The target is a rhodanese domain-containing protein from Naegleria: MKIEFIEPEDLRYRIESNDQNFHIIDLRDYDYSVGYIRTPTEEQYHHITTEEFTTEVVKQLISENVLSSNSRVDFIFHCFYSQQRGPTAAMKMSNILKNLDDSNSDVESRIGVKVLRGGWGLWNTRFYNDEKVIVKLPDSEEEESTSDEDDDEY

The starting binder is this nanobody, numbered sequentially: QVQLVESGGGLVQAGGSLRLSCAASGSISFILSQGWYRQAPGKQRELVATIQFNGFKIYADSVKGRFTISRDNAKNTVYLQMNSLKPEDTAVYYCRHRIYSRGGAYDYWGQGTQVTVSS

Folding the sequences together gives this model.
Amino acid sequence: MKIEFIEPEDLRYRIESNDQNFHIIDLRDYDYSVGYIRTPTEEQYHHITTEEFTTEVVKQLISENVLSSNSRVDFIFHCFYSQQRGPTAAMKMSNILKNLDDSNSDVESRIGVKVLRGGWGLWNTRFYNDEKVIVKLPDSEEEESTSDEDDDEY
Amino acid sequence: QVQLVESGGGLVQAGGSLRLSCAASGSISFILSQGWYRQAPGKQRELVATIQFNGFKIYADSVKGRFTISRDNAKNTVYLQMNSLKPEDTAVYYCRHRIYSRGGAYDYWGQGTQVTVSS
Repeated sequence: MKIEFIEPEDLRYRIESNDQNFHIIDLRDYDYSVGYIRTPTEEQYHHITTEEFTTEVVKQLISENVLSSNSRVDFIFHCFYSQQRGPTAAMKMSNILKNLDDSNSDVESRIGVKVLRGGWGLWNTRFYNDEKVIVKLPDSEEEESTSDEDDDEY
Repeated sequence: QVQLVESGGGLVQAGGSLRLSCAASGSISFILSQGWYRQAPGKQRELVATIQFNGFKIYADSVKGRFTISRDNAKNTVYLQMNSLKPEDTAVYYCRHRIYSRGGAYDYWGQGTQVTVSS
């Protein structure tokens, strides 16, 4: 099985098309900030760190999200930049899928493994403040600095 | 500051049940996930169960079918229902909340509650 990248614009198109045959695996940990990628349904988004992304979790994701239908389903991995944690987890999933081969060969052929190019960072820059594709987290622990007008610098 | 308080531990006979609770208080903006870990003497802390904000649950293989994680979002509280307990479940159980705060995600841990399962 080959891991491939998906470009932000292509993922955006799937979101806007209400495509429910993909799942986001967001591996950010200490660097989780601002928000996350809006998916057509909440069940399509998963915040699962590298330490949590085990064989058991992969099997559970398949059982809950792939075995329930006959459609092809893509798992799209990212972290902040998609340079290390995202690709590593995608490779791990691909290896796990190979080891499921004989008893689940039809299921394995219906699963895609992709990495979002540029991760959260590129997504947030490319589609800044667009609520159609970004869910912003509440900013409840500190007031905004009113002396700073850098919001439109990007 | 975030404080976590576990409760519900204790001594129980094999085959029995316990329910653990963990309430978070303090400055809580958004809980990303909640969970339970355990540590037996001389062993490393291990995952028992977690629940993400969207409801996705993760269980260690050793507890699947016996333990159930649940939560009450209004109270920032996570629960672990432990059924069919075995002596090997004996450990200190720690709750963890992963909370988005000040532009980052941080893990907060409770002090632990002892669970002892006698044979």

All structures and binding effects described here come from computation, not experiment.

The nanobody's F56, in CDR2, rests against target H46, Q60, L61 and E64, while G104, in CDR3, grazes target Y32. What do F56→Q and G104→V do together?

Result: Predicted affinity falls sharply, so the starting design remains the reference, the one to beat. No reliable pose emerges. Losing a well-packed aromatic ring is a plausible cause, though valine may contribute.

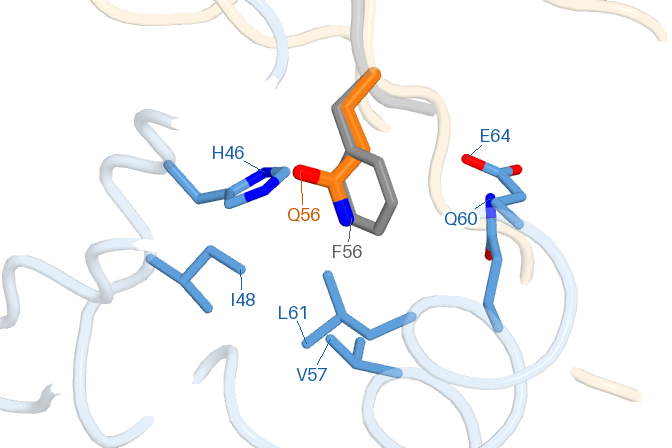
F56→Q, overlaid on the earlier pose, with the old side chain gray, the new one orange and target residues, including H46, Q60, L61 and E64, blue. Here and below, any dashes link polar atoms that lie close in one sampled model; the text counts only contacts that most of the models share.

S33, in the nanobody's CDR1, has no lasting contact with the target. How does S33→Y fare?

Result: This design is a poorer predicted binder than the reference and is set aside. Its placement is uncertain, so contacts cannot explain the loss.

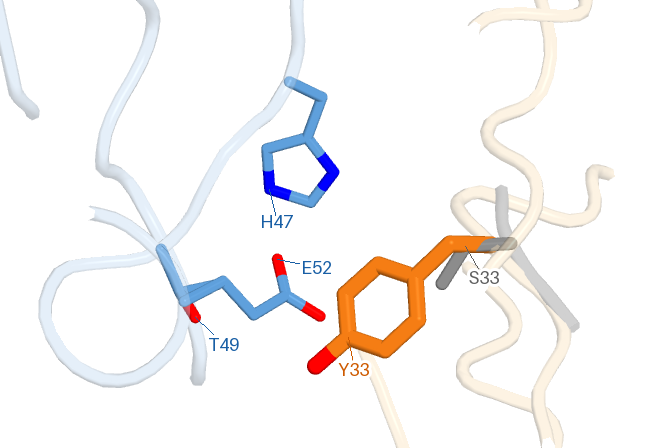
S33→Y, overlaid on the earlier pose near target H47, T49 and E52.

In CDR3, S101 lacks a consistent partner and G103 only brushes target Y32 and S33. What follows from S101→K with G103→D?

Result: The modelled interaction gets stronger, and both mutations enter the reference. K101 meets target S140, while D103 lies against target S33 and hydrogen-bonds to the V34 backbone. Nanobody Y100 also gains contact with V34. The new bond may steady the loop, but neither mutation is tested alone.

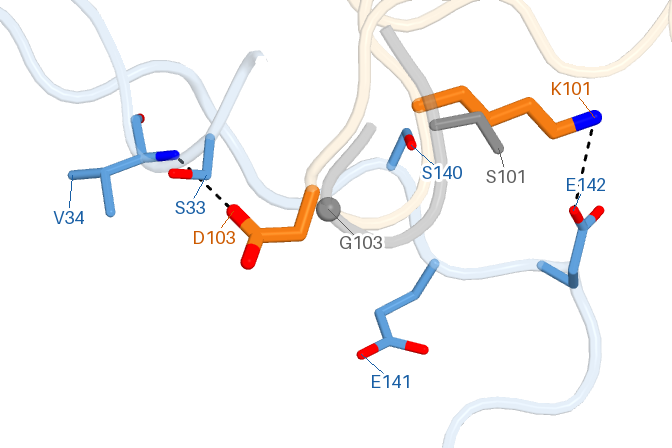
G103→D and S101→K with target S33, V34 and S140.

The nanobody's G104 makes only glancing contact with target Y32. What happens with G104→R?

Result: The design is predicted to bind more tightly and becomes the reference. R104 forms a backbone-to-backbone hydrogen bond with Y32, although nanobody N54 loses contact with target E43. Replacing flexible glycine may favor a useful loop shape.

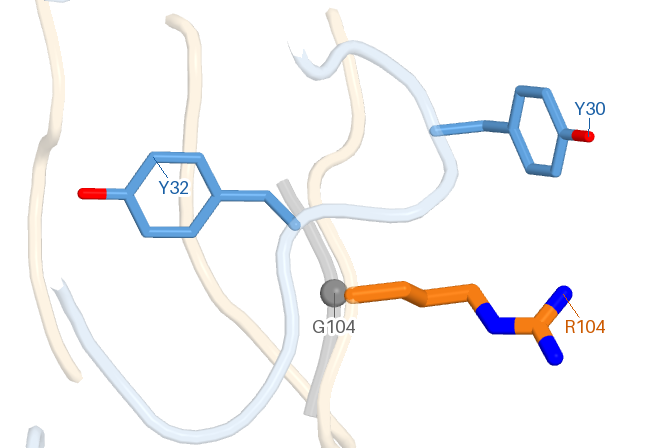
G104→R beside target Y30 and Y32.

Nanobody S29 (CDR1) contacts target S140, I58 (CDR2) contacts target V57, and K101 (CDR3) now just skims S140. How do S29→A, I58→F and K101→R change binding?

Result: Predicted affinity rises, and all three are carried forward. F58 reaches target I48, V57, Q60 and L61, A29 meets target D139, and R101 has no steady partner. The larger ring may cover this mostly hydrophobic patch better, though its share of the gain is unknown.

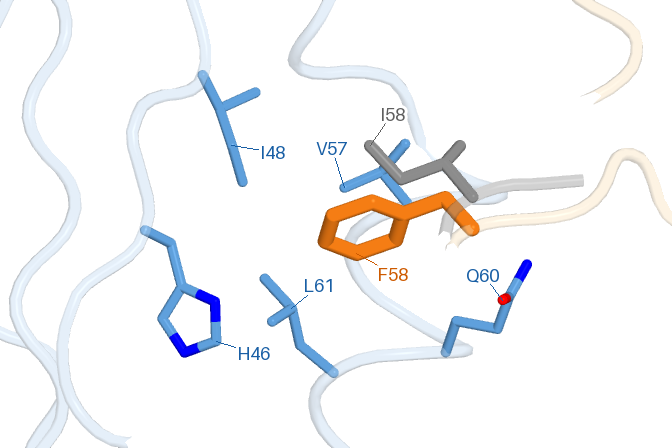
I58→F among target I48, V57, Q60 and L61.

F30, in CDR1, leans on target L137 and P138. What is the effect of F30→S?

Result: The design is predicted to bind far more weakly, so F30 stays. Serine keeps only a faint contact with P138 and is probably too small and polar for this nonpolar surface.

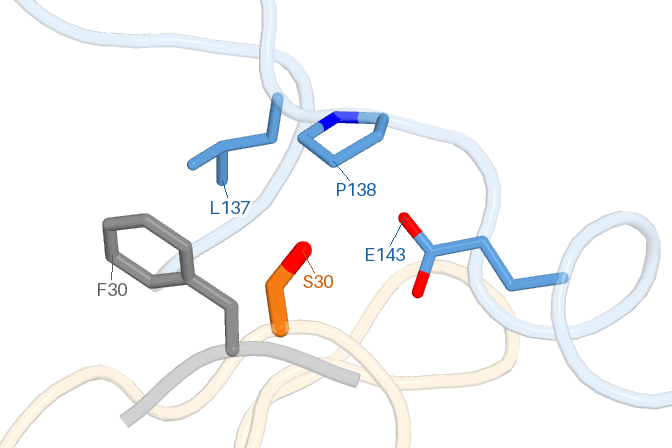
F30→S near target L137 and P138.

A29, in CDR1, sits against target D139, and A105, in CDR3, against target Y32. What comes of A29→Y plus A105→L?

Result: The pair is predicted to diminish binding, and the reference keeps both alanines. Y29 contacts target S140 instead, while L105 touches target D29 as well as Y32. These contacts do not readily explain the decline.

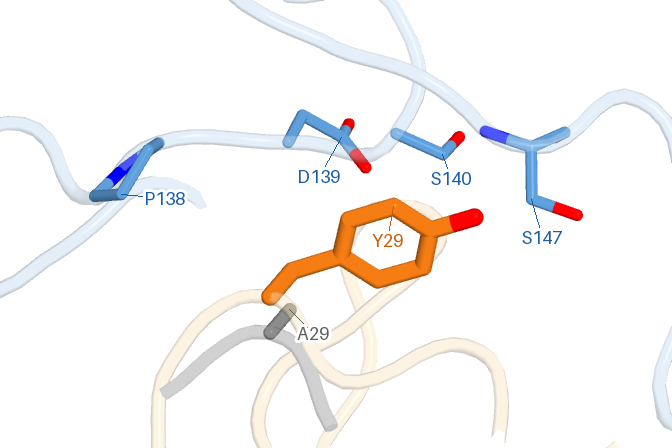
A29→Y near target P138, D139 and S140.

R102, in CDR3, lightly touches target D139. How does R102→G compare with the reference?

Result: It is a much poorer predicted binder and is dropped. G102 grazes target S140. Nanobody Y100 loses its packing against target Y32 and V34, as does N54 against target E42, although nanobody Q52 gains packing against target H47. Glycine may loosen the loop and disturb its neighbors.

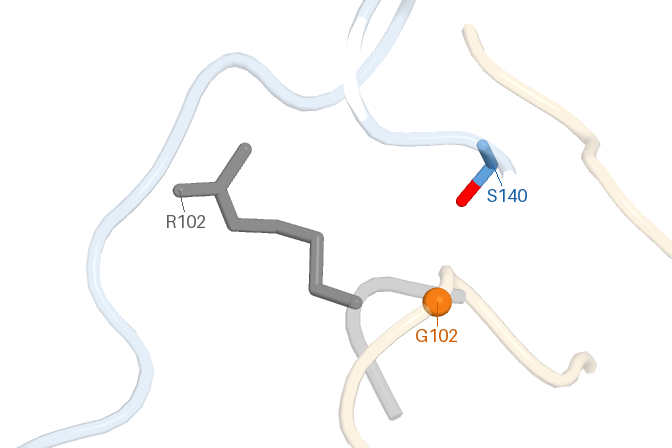
R102→G near target S140, with the old binder overlaid on the new pose.

L32, in CDR1, rests on target Y32. In CDR3, R98 forms a salt bridge with target E52, and R104 now only brushes target Y30 and Y32. What do L32→M, R98→G and R104→Y produce?

Result: The modelled interaction gets far weaker, and none is kept. There is no dependable pose. Removal of the salt bridge is a likely contributor, but it is not isolated here.

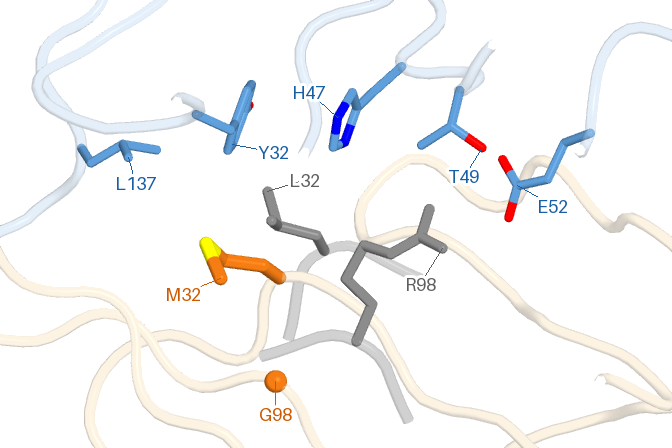
L32→M and R98→G with target Y32, H47 and E52.

In CDR2, N54 touches target E42 and hydrogen-bonds to the backbones of E42 and Y45, while the backbone of nanobody Y59 bonds to target Q60. What happens with N54→D and Y59→G?

Result: Predicted affinity falls steeply, leaving the reference unchanged. The complex cannot be modelled with confidence. Aspartate lacks asparagine's hydrogen-bond donor and may repel E42, while glycine may slacken the backbone, so either could be responsible.

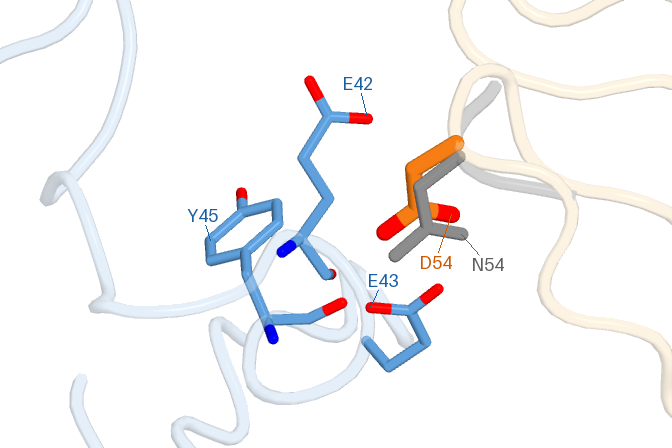
N54→D, overlaid on the earlier pose beside target E42, E43 and Y45.

The nanobody's D103 lies against target S33 and bonds to the V34 backbone. How does D103→T fare?

Result: It is predicted to diminish binding greatly, so D103 stays. Threonine merely skims target Y32 and S33. The lost hydrogen bond suggests that aspartate helps anchor CDR3.

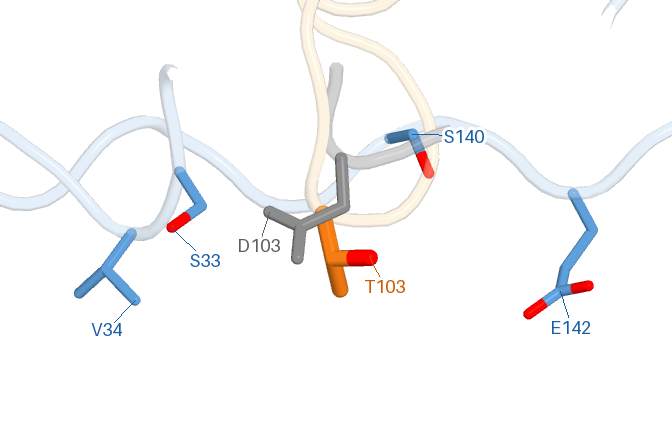
D103→T beside target S33 and V34.

The reference's F56 contacts target H46, L61 and E64. What does F56→W do?

Result: It is predicted to boost binding, and W56 joins the reference. Tryptophan sits against target I48 and L61 and hydrogen-bonds to E64. Nanobody Q52 gains packing with target H47, D103 gains a bond to target S33, and A105 trades contact with target Y32 for a backbone bond to Y30. Nanobody N54 loses its packing against target E42. The indole probably suits this site by offering both a hydrophobic face and an NH donor.

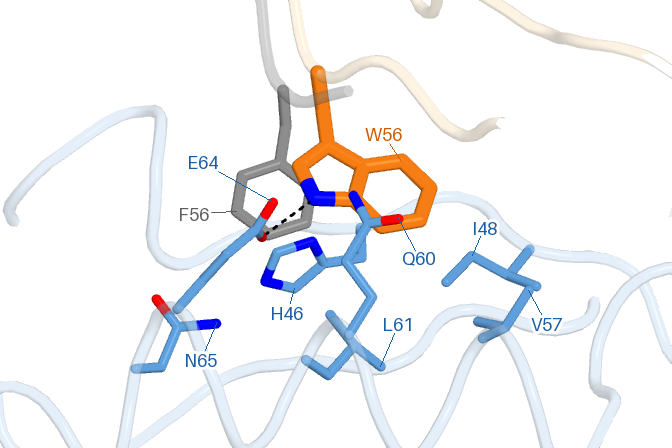
F56→W among target H46, I48, L61 and E64.

Nanobody F58 now contacts target E56 and V57, and Y59 grazes target Q60. Nanobody D103 hydrogen-bonds with target S33, V34 and, through its own backbone, D139. What follows from F58→M, Y59→K and D103→S?

Result: The design is predicted to bind more weakly and is not adopted. M58 retains only V57, K59 brushes E56 and Q60, and S103 bonds only to D139. New contacts, including a salt bridge from nanobody R101 to target E143, apparently fail to offset the losses, though no single mutation can be blamed.

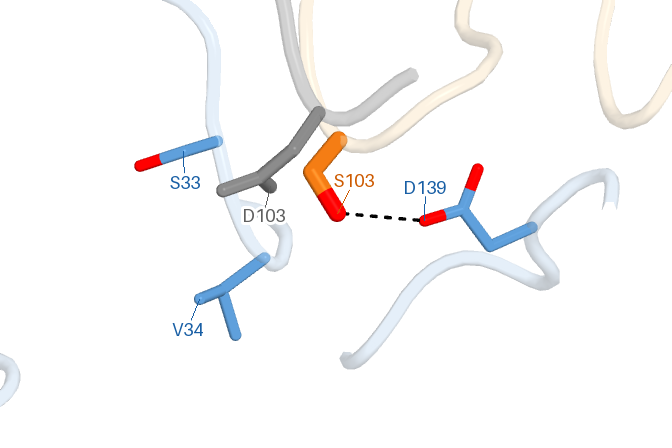
D103→S with target S33, V34 and D139.

The nanobody's N54 still bonds to the target backbone at E42 and Y45. How does N54→Y change binding?

Result: The modelled interaction gets weaker, and N54 is retained. Tyrosine lies against target Y45 and H46 and bonds to the H47 backbone instead. Nanobody A29, Q52 and F53 lose packing with target D139, H47 and Y45, respectively, suggesting that the bulky ring unsettles a fit that the small amide allows.

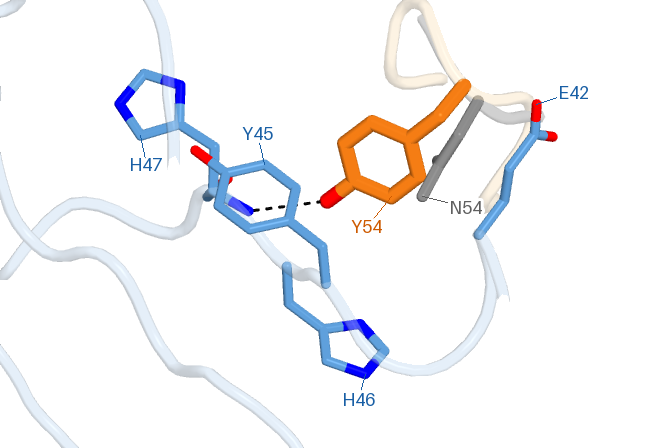
N54→Y with target E42, Y45, H46 and H47.

R101, in CDR3, has only slight contact with target D139 and D151. What is the effect of R101→Y?

Result: Predicted affinity falls far below that of the reference, which keeps R101. No trustworthy pose is found. Positive charge may matter near the target's acidic tail even without a fixed salt bridge.

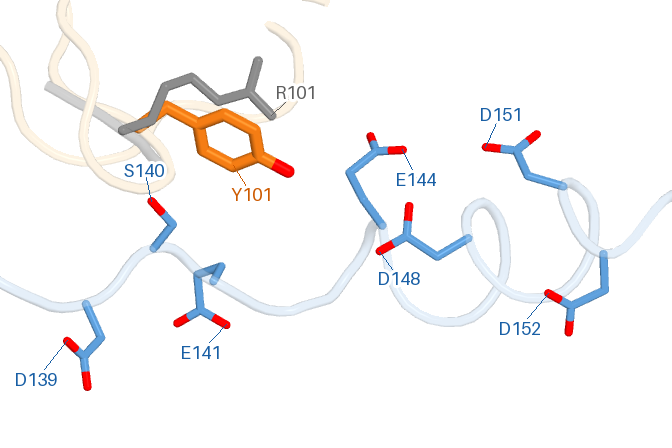
R101→Y near target D139, E141, D148 and D151.

The nanobody's D103 links CDR3 to target S33, V34 and D139. What comes of D103→V?

Result: This is a poorer predicted binder, and the reference stands. Valine makes none of those hydrogen bonds and only grazes target Y32 and S33. Nanobody Y100 loses target V34 and P138, and R102 loses its backbone bond to target D139. As with threonine, a branched, uncharged side chain seems unable to sustain the network.

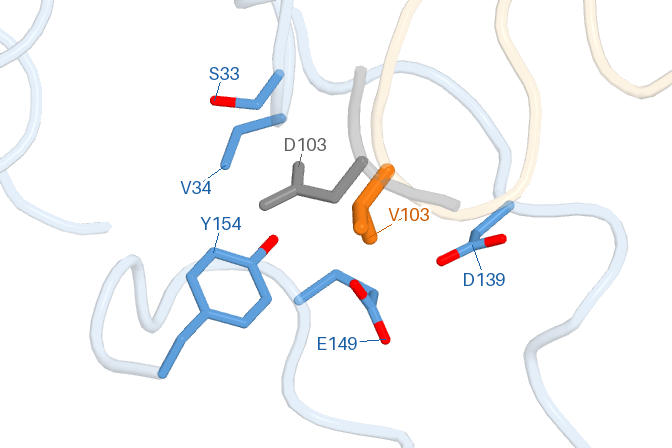
D103→V near target S33, V34 and D139.

L32, in CDR1, contacts target Y32. What does L32→M do alone?

Result: Predicted affinity is essentially unchanged, and the reference keeps leucine. Methionine touches target Y32 and H47, and nanobody A105 regains Y32. These gains may be balanced by losses between nanobody Q52, R96 and D103 and the target: H47 packing, an E52 salt bridge and the S33 hydrogen bond, respectively. The earlier loss in a design containing L32→M therefore more likely comes from R98→G, R104→Y or both.

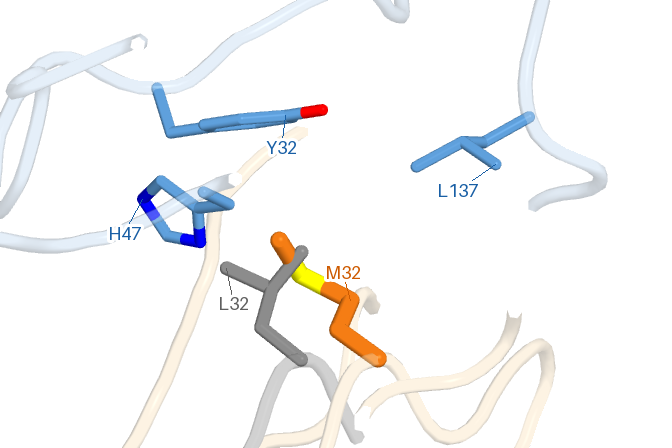
L32→M with target Y32, H47 and L137.

The best design overall carries S29→A, F56→W, I58→F, S101→R, G103→D and G104→R. It has a confidently modelled interface and is predicted to bind far more tightly than the start.

Its sequence is: QVQLVESGGGLVQAGGSLRLSCAASGSIAFILSQGWYRQAPGKQRELVATIQFNGWKFYADSVKGRFTISRDNAKNTVYLQMNSLKPEDTAVYYCRHRIYRRDRAYDYWGQGTQVTVSS

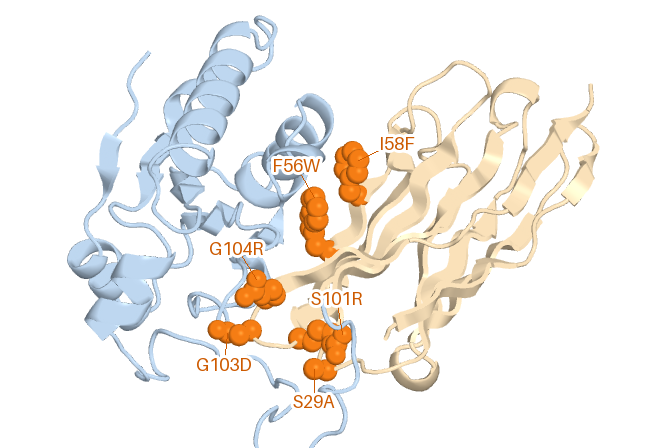
The whole final complex, with the target pale blue, the binder pale orange and side chains that differ from the start as orange spheres.

Against this target, the predictions favor aromatic nanobody residues over nonpolar patches: F30 on target L137 and P138, W56 on target I48 and L61 with a bond to E64, and probably F58 on target V57. The nanobody's F53 and Y100 also carry the interface, though neither is varied.

Polar sites favor the nanobody's small amide N54 against the target backbone at E42 and Y45, and its D103 against target S33 and V34. Arginine suits CDR3, where R96 and R98 pair with target E52, R101 and R102 lie near the acidic tail, and R104 improves on glycine. The predictions disfavor a small polar residue at nanobody position 30, tyrosine at 33, 54 or 101, glycine at 102, and threonine or valine at 103.